The target was a DUF2922 domain-containing protein from Alicyclobacillaceae, represented by a sequence that may be a single domain of it: MAAKVSLHLMFMTDRNKKVRIAIPNPKQPVDPTAVQNAAQLIVEKGVFDLPQGKIVQALPAEQTQTDTSSVS

Its site comprised a helical face running from Ala34 to Lys45, strands bearing Leu7, Leu9 and Arg20 to Pro24, and loops containing Asn25 to Lys27 and Val47 to Leu50.

The starting design was a helical minibinder of 82 residues: SEARVEALFSYVLDAVDSGKEDGDFEGFVERMLEEEPEVFAQVAPLALTTNMIARGSEEVARKLEPLLERALEVVRRRRAQQ

Predicted structure:
Amino acid sequence: MAAKVSLHLMFMTDRNKKVRIAIPNPKQPVDPTAVQNAAQLIVEKGVFDLPQGKIVQALPAEQTQTDTSSVS
Amino acid sequence: SEARVEALFSYVLDAVDSGKEDGDFEGFVERMLEEEPEVFAQVAPLALTTNMIARGSEEVARKLEPLLERALEVVRRRRAQQ
């Protein structure tokens, strides 16, 4: 049986708003270097048009784990 | 347009991961760079970050990194002209 895991990359905008990007089923175990590189890529190369503003800073990522009792 | 970006990013990632590149994956990306570089400039970072975190495919990284750089150059040039 496989647990469902999501990794949330967290960011702050130039309007002091938080942005969350969800990555489903991250590789286990999560590679902290890969997470840092991914977050940096978003900060440096993201050109997103967000109502929250421009992403300017990465925040600590958050991981959630959801187990289900009926998995095929 | 945000929903379109997410749907396209999922589509691209599935095509590369499954090894099912109906037609030419690189040809598809070249068309996106030509037709909708702003959209691809948003899709490619998401696909790369998902690959870094969820898949770890060196082939996906090798294929997408230069294409993202090309898309960013197009976007930067267009925005600098405004």

Each mutant was compared with the baseline, the best design up to that point. All structures and changes in binding were computed, and none was measured.

Predicted binding improved with P45N. In the binder's third helix, Pro45 had only grazed the target, whereas Asn45 lay against target Leu41, Ile42, Val47 and Phe48. Binder Ala41 also reached target Val47, and binder Gln42 formed a hydrogen bond to that residue's backbone. Removing proline may have let the helix settle more closely. The mutation was retained.

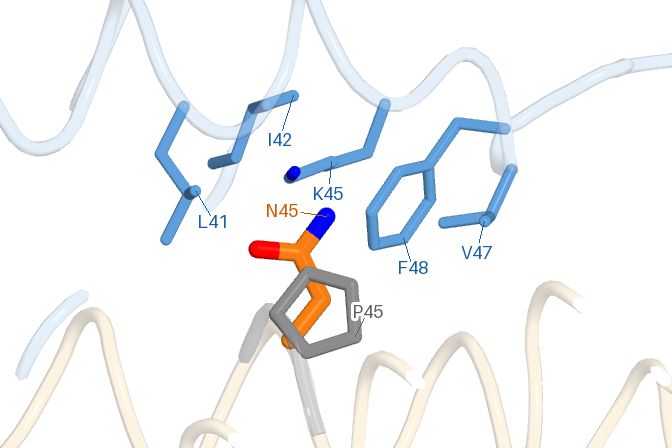
P45N beside target Leu41, Ile42, Val47 and Phe48, with the old side chain gray, the new one orange and target residues blue. In every panel, a dashed line is a polar contact in that particular model; the text goes by what most predictions agree on, which may be fewer bonds.

The L48V and A54Q mutant was predicted to bind about as strongly as the baseline. Val48 preserved the contact with target Leu41, and Gln54 added a hydrogen bond to the backbone of target Pro24, perhaps too exposed to water to be worth much. Neither mutation was kept.

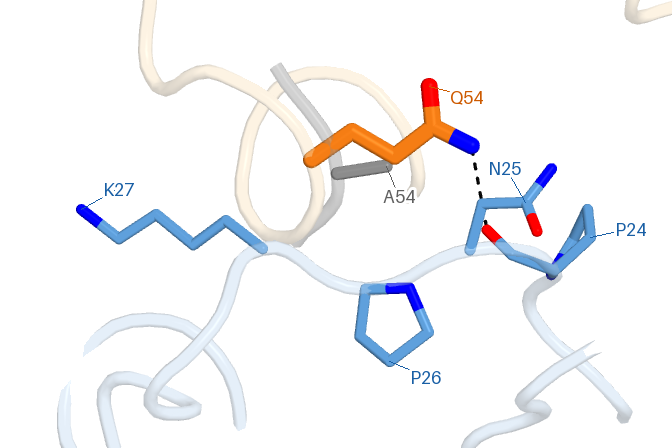
A54Q beside target Pro24, Asn25, Pro26 and Lys27.

For modelled binding, E2M with T49A was beneficial. Glu2 had lacked a steady partner, but Met2 reached from the first helix to target Phe48. Binder position 49 stayed against target Ala38 and exchanged target Ile23 for Ile42. Both mutations placed nonpolar side chains against nonpolar surface, although their contributions could not be separated. Both entered the baseline.

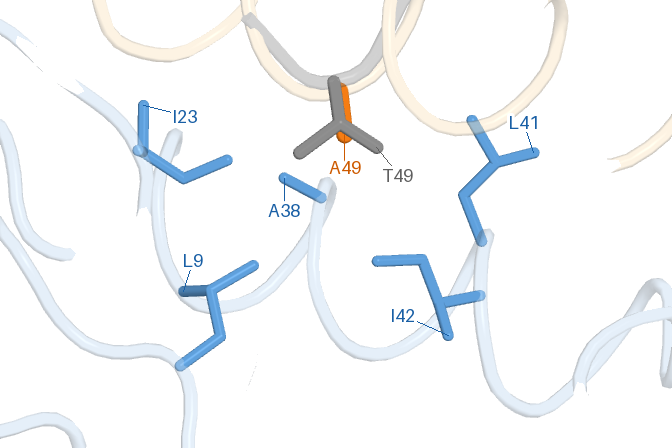
T49A among target Leu9, Ile23, Ala38, Leu41 and Ile42.

Computed binding worsened with A54L. Like alanine, leucine only brushed the target loop, while neighbouring binder Ile53 lost its contact with target Pro26 and its main-chain hydrogen bond to target Lys27. The extra bulk probably displaced the binder from the loop.

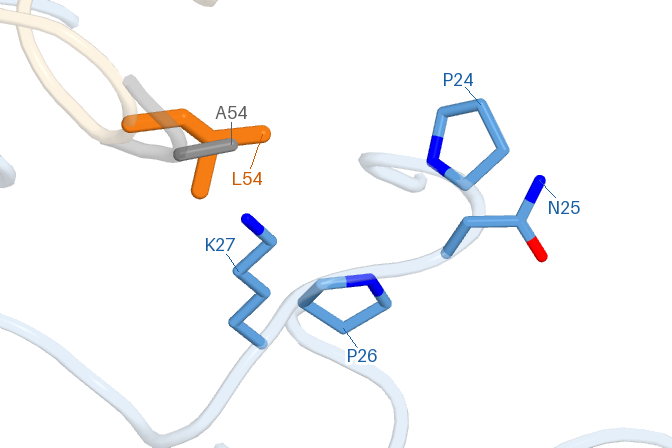
A54L alongside target Pro24 to Lys27.

The A54M mutant was expected to bind less strongly than the baseline. Methionine reached target Ile23, but the same two interactions of binder Ile53 disappeared. Since glutamine had been tolerated alongside L48V, the difficulty seemed to be nonpolar bulk rather than size alone. Ala54 remained.

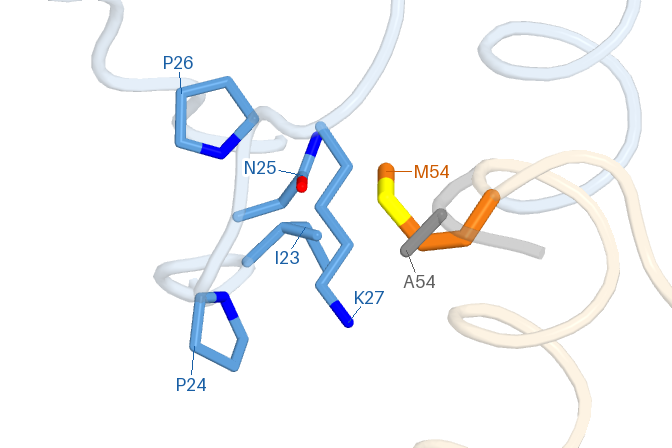
A54M alongside target Ile23 to Lys27.

For predicted binding, I53E with A54D was very harmful. Binder Ile53 had occupied a pocket formed by target Leu7, Leu9, Ile23, Pro26, Val35 and Ala38. The mutant could not be placed reliably, so its contacts were unknown. Burying a charge in that pocket would be costly, though Asp54 may also have contributed.

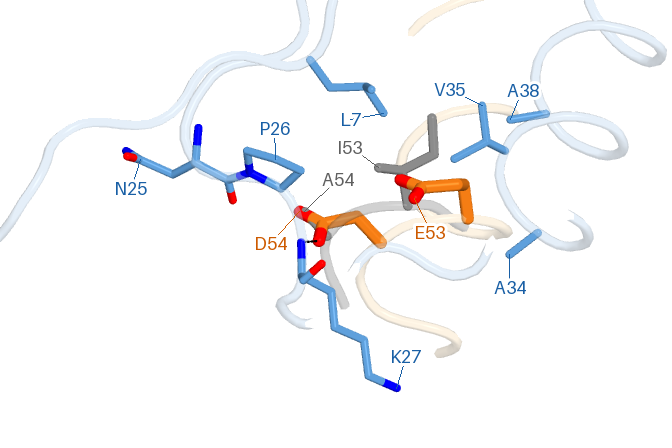
I53E and A54D with target Leu7, Pro26, Lys27, Val35 and Ala38.

Modelled binding fell sharply with I53W. Tryptophan reached target Val30 and Ala34 but gave up target Leu9 and the main-chain bond to Lys27. The pocket apparently required a particular shape as well as hydrophobicity, and the binder kept Ile53.

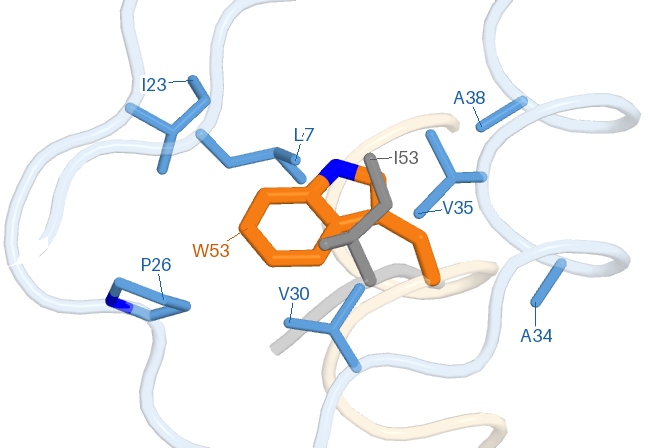
I53W among target Leu7, Ile23, Pro26, Val30 and Ala34.

The N45M and L72M mutant was predicted to bind more strongly than the baseline. Asn45 had by then lost its packing with target Leu41; Met45 restored it while keeping target Ile42, Lys45, Val47 and Phe48. In the fourth helix, Met72 held leucine's contact with target Lys45 and added Val47. Either flexible, nonpolar side chain could have improved coverage of this patch, and both were carried forward.

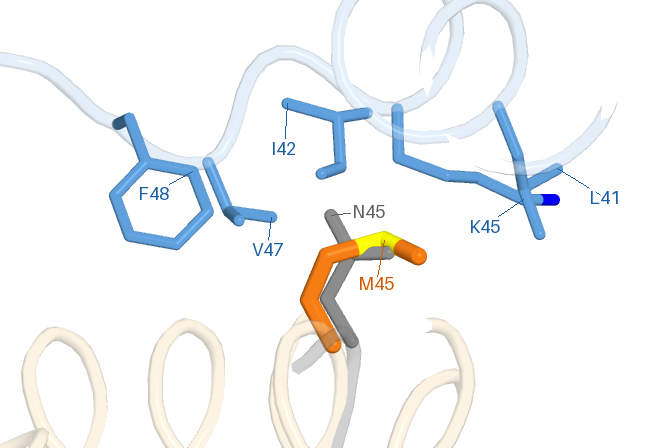
N45M with target Leu41, Ile42, Lys45, Val47 and Phe48.

For computed binding, A49F was severely detrimental. Alanine had made light contact with target Ala38 and Ile42, and the mutant yielded no trustworthy arrangement of the complex. There was probably no room for a ring between the helices.

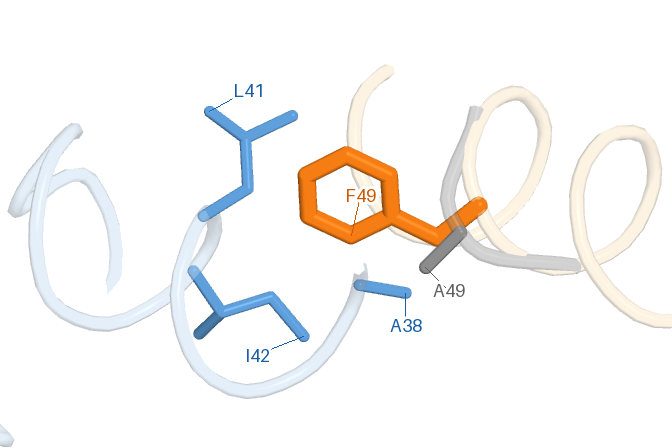
A49F with target Ala38, Leu41 and Ile42.

Predicted binding weakened with M52R. Methionine had rested on target Asn37 and Ala38, whereas arginine only skimmed target Ala34, Asn37 and Leu41. The charged side chain apparently offered nothing to replace that packing, and Met52 stayed.

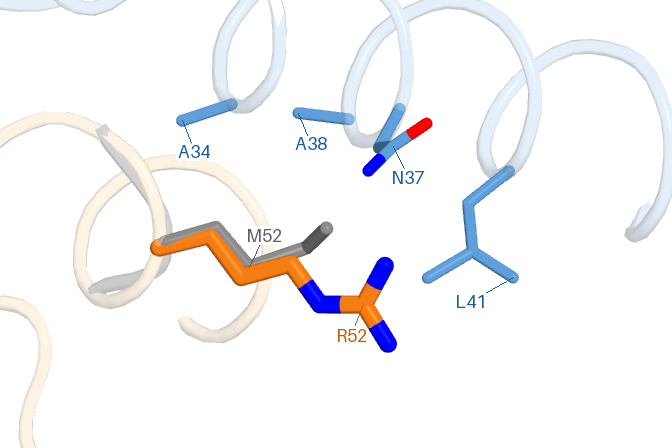
M52R beside target Ala34, Asn37, Ala38 and Leu41.

The L68Y mutant was expected to bind less tightly than the baseline. Tyrosine kept target Lys45 and gained Val47, but binder Glu69 lost its salt bridge to that lysine. Binder Ala41 and Leu48 also lost their packing on target Val47 and Leu41, respectively, suggesting that the ring disturbed more than it added.

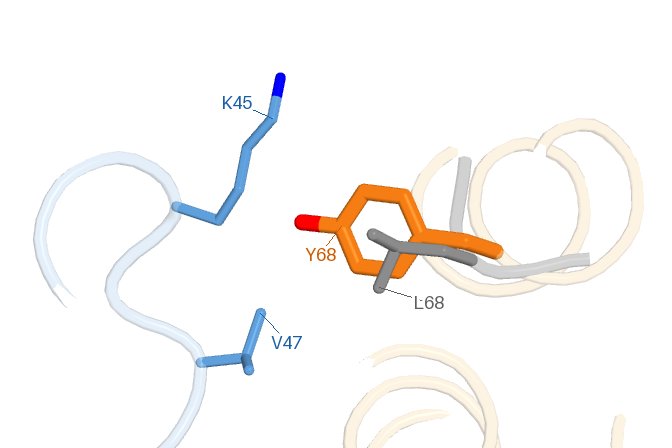
L68Y beside target Lys45 and Val47.

For modelled binding, Q42W with M72Y was very harmful. Trp42 met target Ile42, Leu50 and Ile55 but forfeited glutamine's hydrogen bond to the backbone of target Val47. Tyr72 traded target Lys45 for Phe48, while binder Met2 lost target Phe48 and Leu50. One or both rings may have crowded this loop, and neither was adopted.

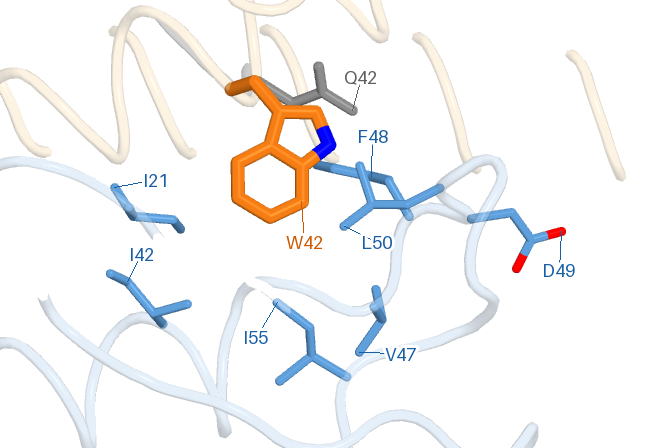
Q42W among target Ile42, Val47, Phe48, Leu50 and Ile55.

Computed binding improved with F9A. Phenylalanine had lain against target Pro24, and alanine made no steady contact. However, binder Glu6 now packed against target Ala22 and hydrogen-bonded to its backbone. Removing the ring plausibly let the first helix approach the strand. F9A joined the baseline.

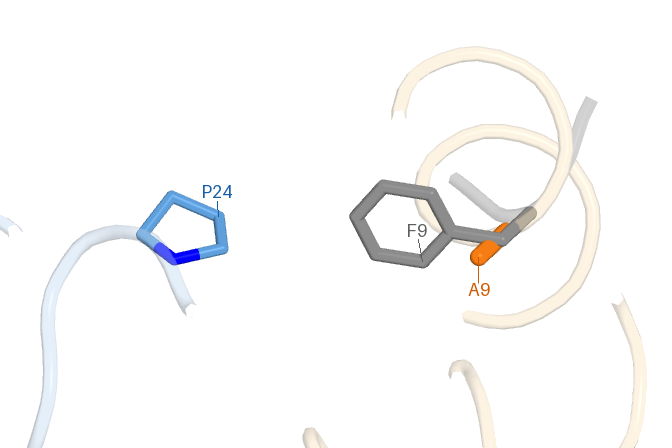
F9A beside target Pro24.

The A49L and M52S mutant was predicted to bind far less strongly than the baseline. Leu49 added target Ala38 to the existing Ile42 contact, but Ser52 no longer covered target Asn37 and Ala38, and binder Ile53 lost target Leu9 and Ala38. Leucine may have wedged the helices apart, serine may have been too short, or both.

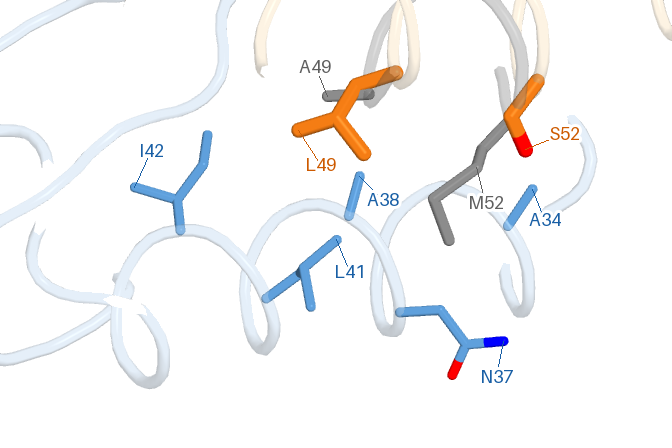
A49L and M52S with target Ala34, Asn37, Ala38 and Ile42.

For expected binding, M45L with T50S was essentially inconsequential. Leucine covered the same target residues as methionine, and serine kept threonine's contact with target Ile23. Binder Leu48 lost its packing on target Leu41 without evident net cost. These conservative mutations were not retained.

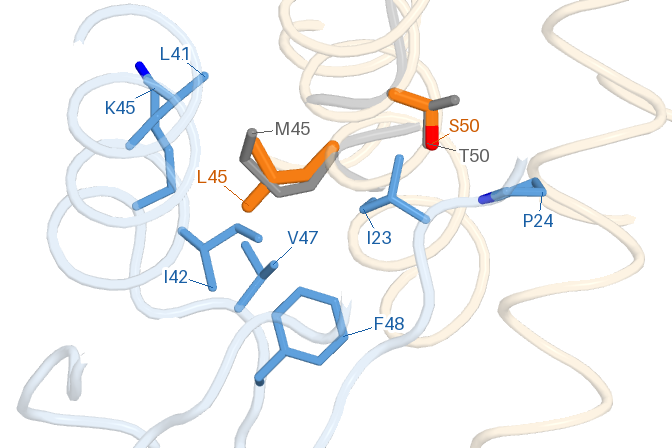
M45L and T50S with target Ile23, Leu41, Ile42, Val47 and Phe48.

Modelled binding worsened greatly with A49I and M72D. Ile49 added contacts with target Ile23 and Ala38, while Asp72 replaced packing on target Lys45 and Val47 with a salt bridge to the lysine. Binder Glu6 lost target Ala22, and binder Met2 lost target Leu50. Crowding at binder position 49 would fit the earlier enlargements, but the loss of methionine could also have mattered.

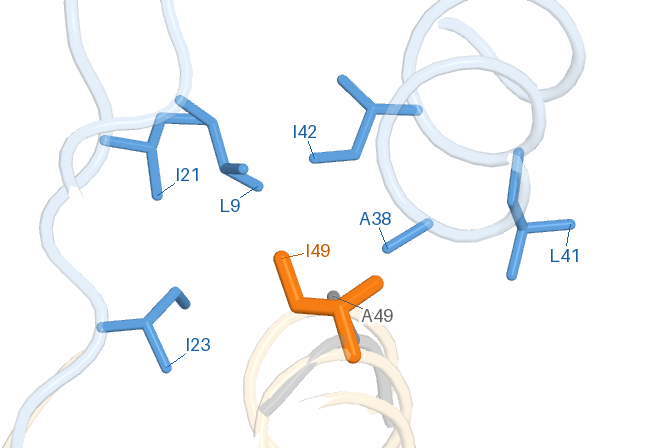
A49I among target Leu9, Ile21, Ile23, Ala38 and Ile42.

The Q42R and M45I mutant was computed to bind about as well as the baseline. Arg42 preserved the hydrogen bond to the backbone of target Val47, although Ile45 no longer packed against that residue. Target Asp49 gained a salt bridge with binder Arg79 but also came near the like charge of binder Glu38. Gains and losses may have cancelled, and the baseline stood.

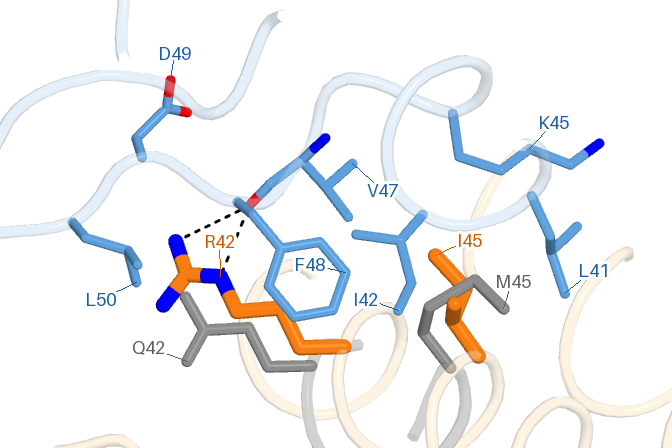
M45I and Q42R with target Leu41, Ile42, Val47, Phe48 and Asp49.

The best design, predicted to bind far better than the start, carried E2M, F9A, P45M (by way of asparagine), T49A and L72M: SMARVEALASYVLDAVDSGKEDGDFEGFVERMLEEEPEVFAQVAMLALATNMIARGSEEVARKLEPLLERAMEVVRRRRAQQ

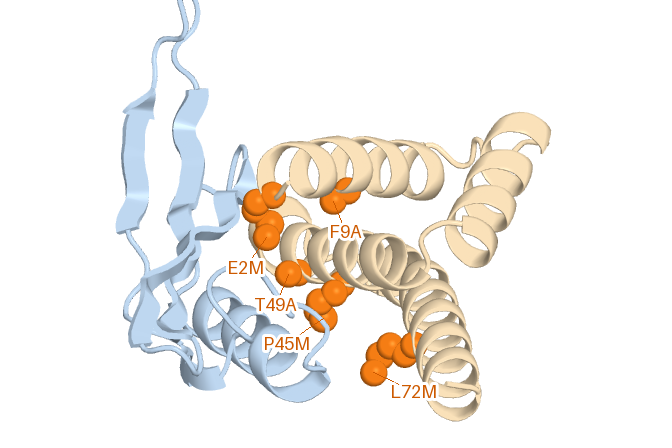
The final complex, with the target pale blue, the binder pale orange and side chains that differ from the start as orange spheres.

Overall, the predictions favored a mostly nonpolar third helix fitted closely to the target. Binder Ile53 filled the pocket between helix and strands while bonding through its main chain to target Lys27, and binder Met52 covered target Asn37 and Ala38. Binder position 45 suited methionine, with leucine or isoleucine comparable in double mutants. Position 42 suited a side chain able to hydrogen-bond to the backbone of target Val47, as glutamine and arginine did. At the flanks, the favored design placed Met2 on target Phe48 and grouped Leu68, Glu69 and Met72 around target Lys45.

The predictions also favored leaving room, with alanine at binder positions 9 and 49. They disfavored proline at 45, large nonpolar residues at 54, arginine at 52, and aromatic rings at 49, 53 and 68. Acidic residues at 53, 54 and 72, and rings at 42 and 72, were suspect on the weaker evidence of paired mutations. Added contacts generally failed to improve predicted binding when they came at the expense of hydrogen bonds to the target's backbone.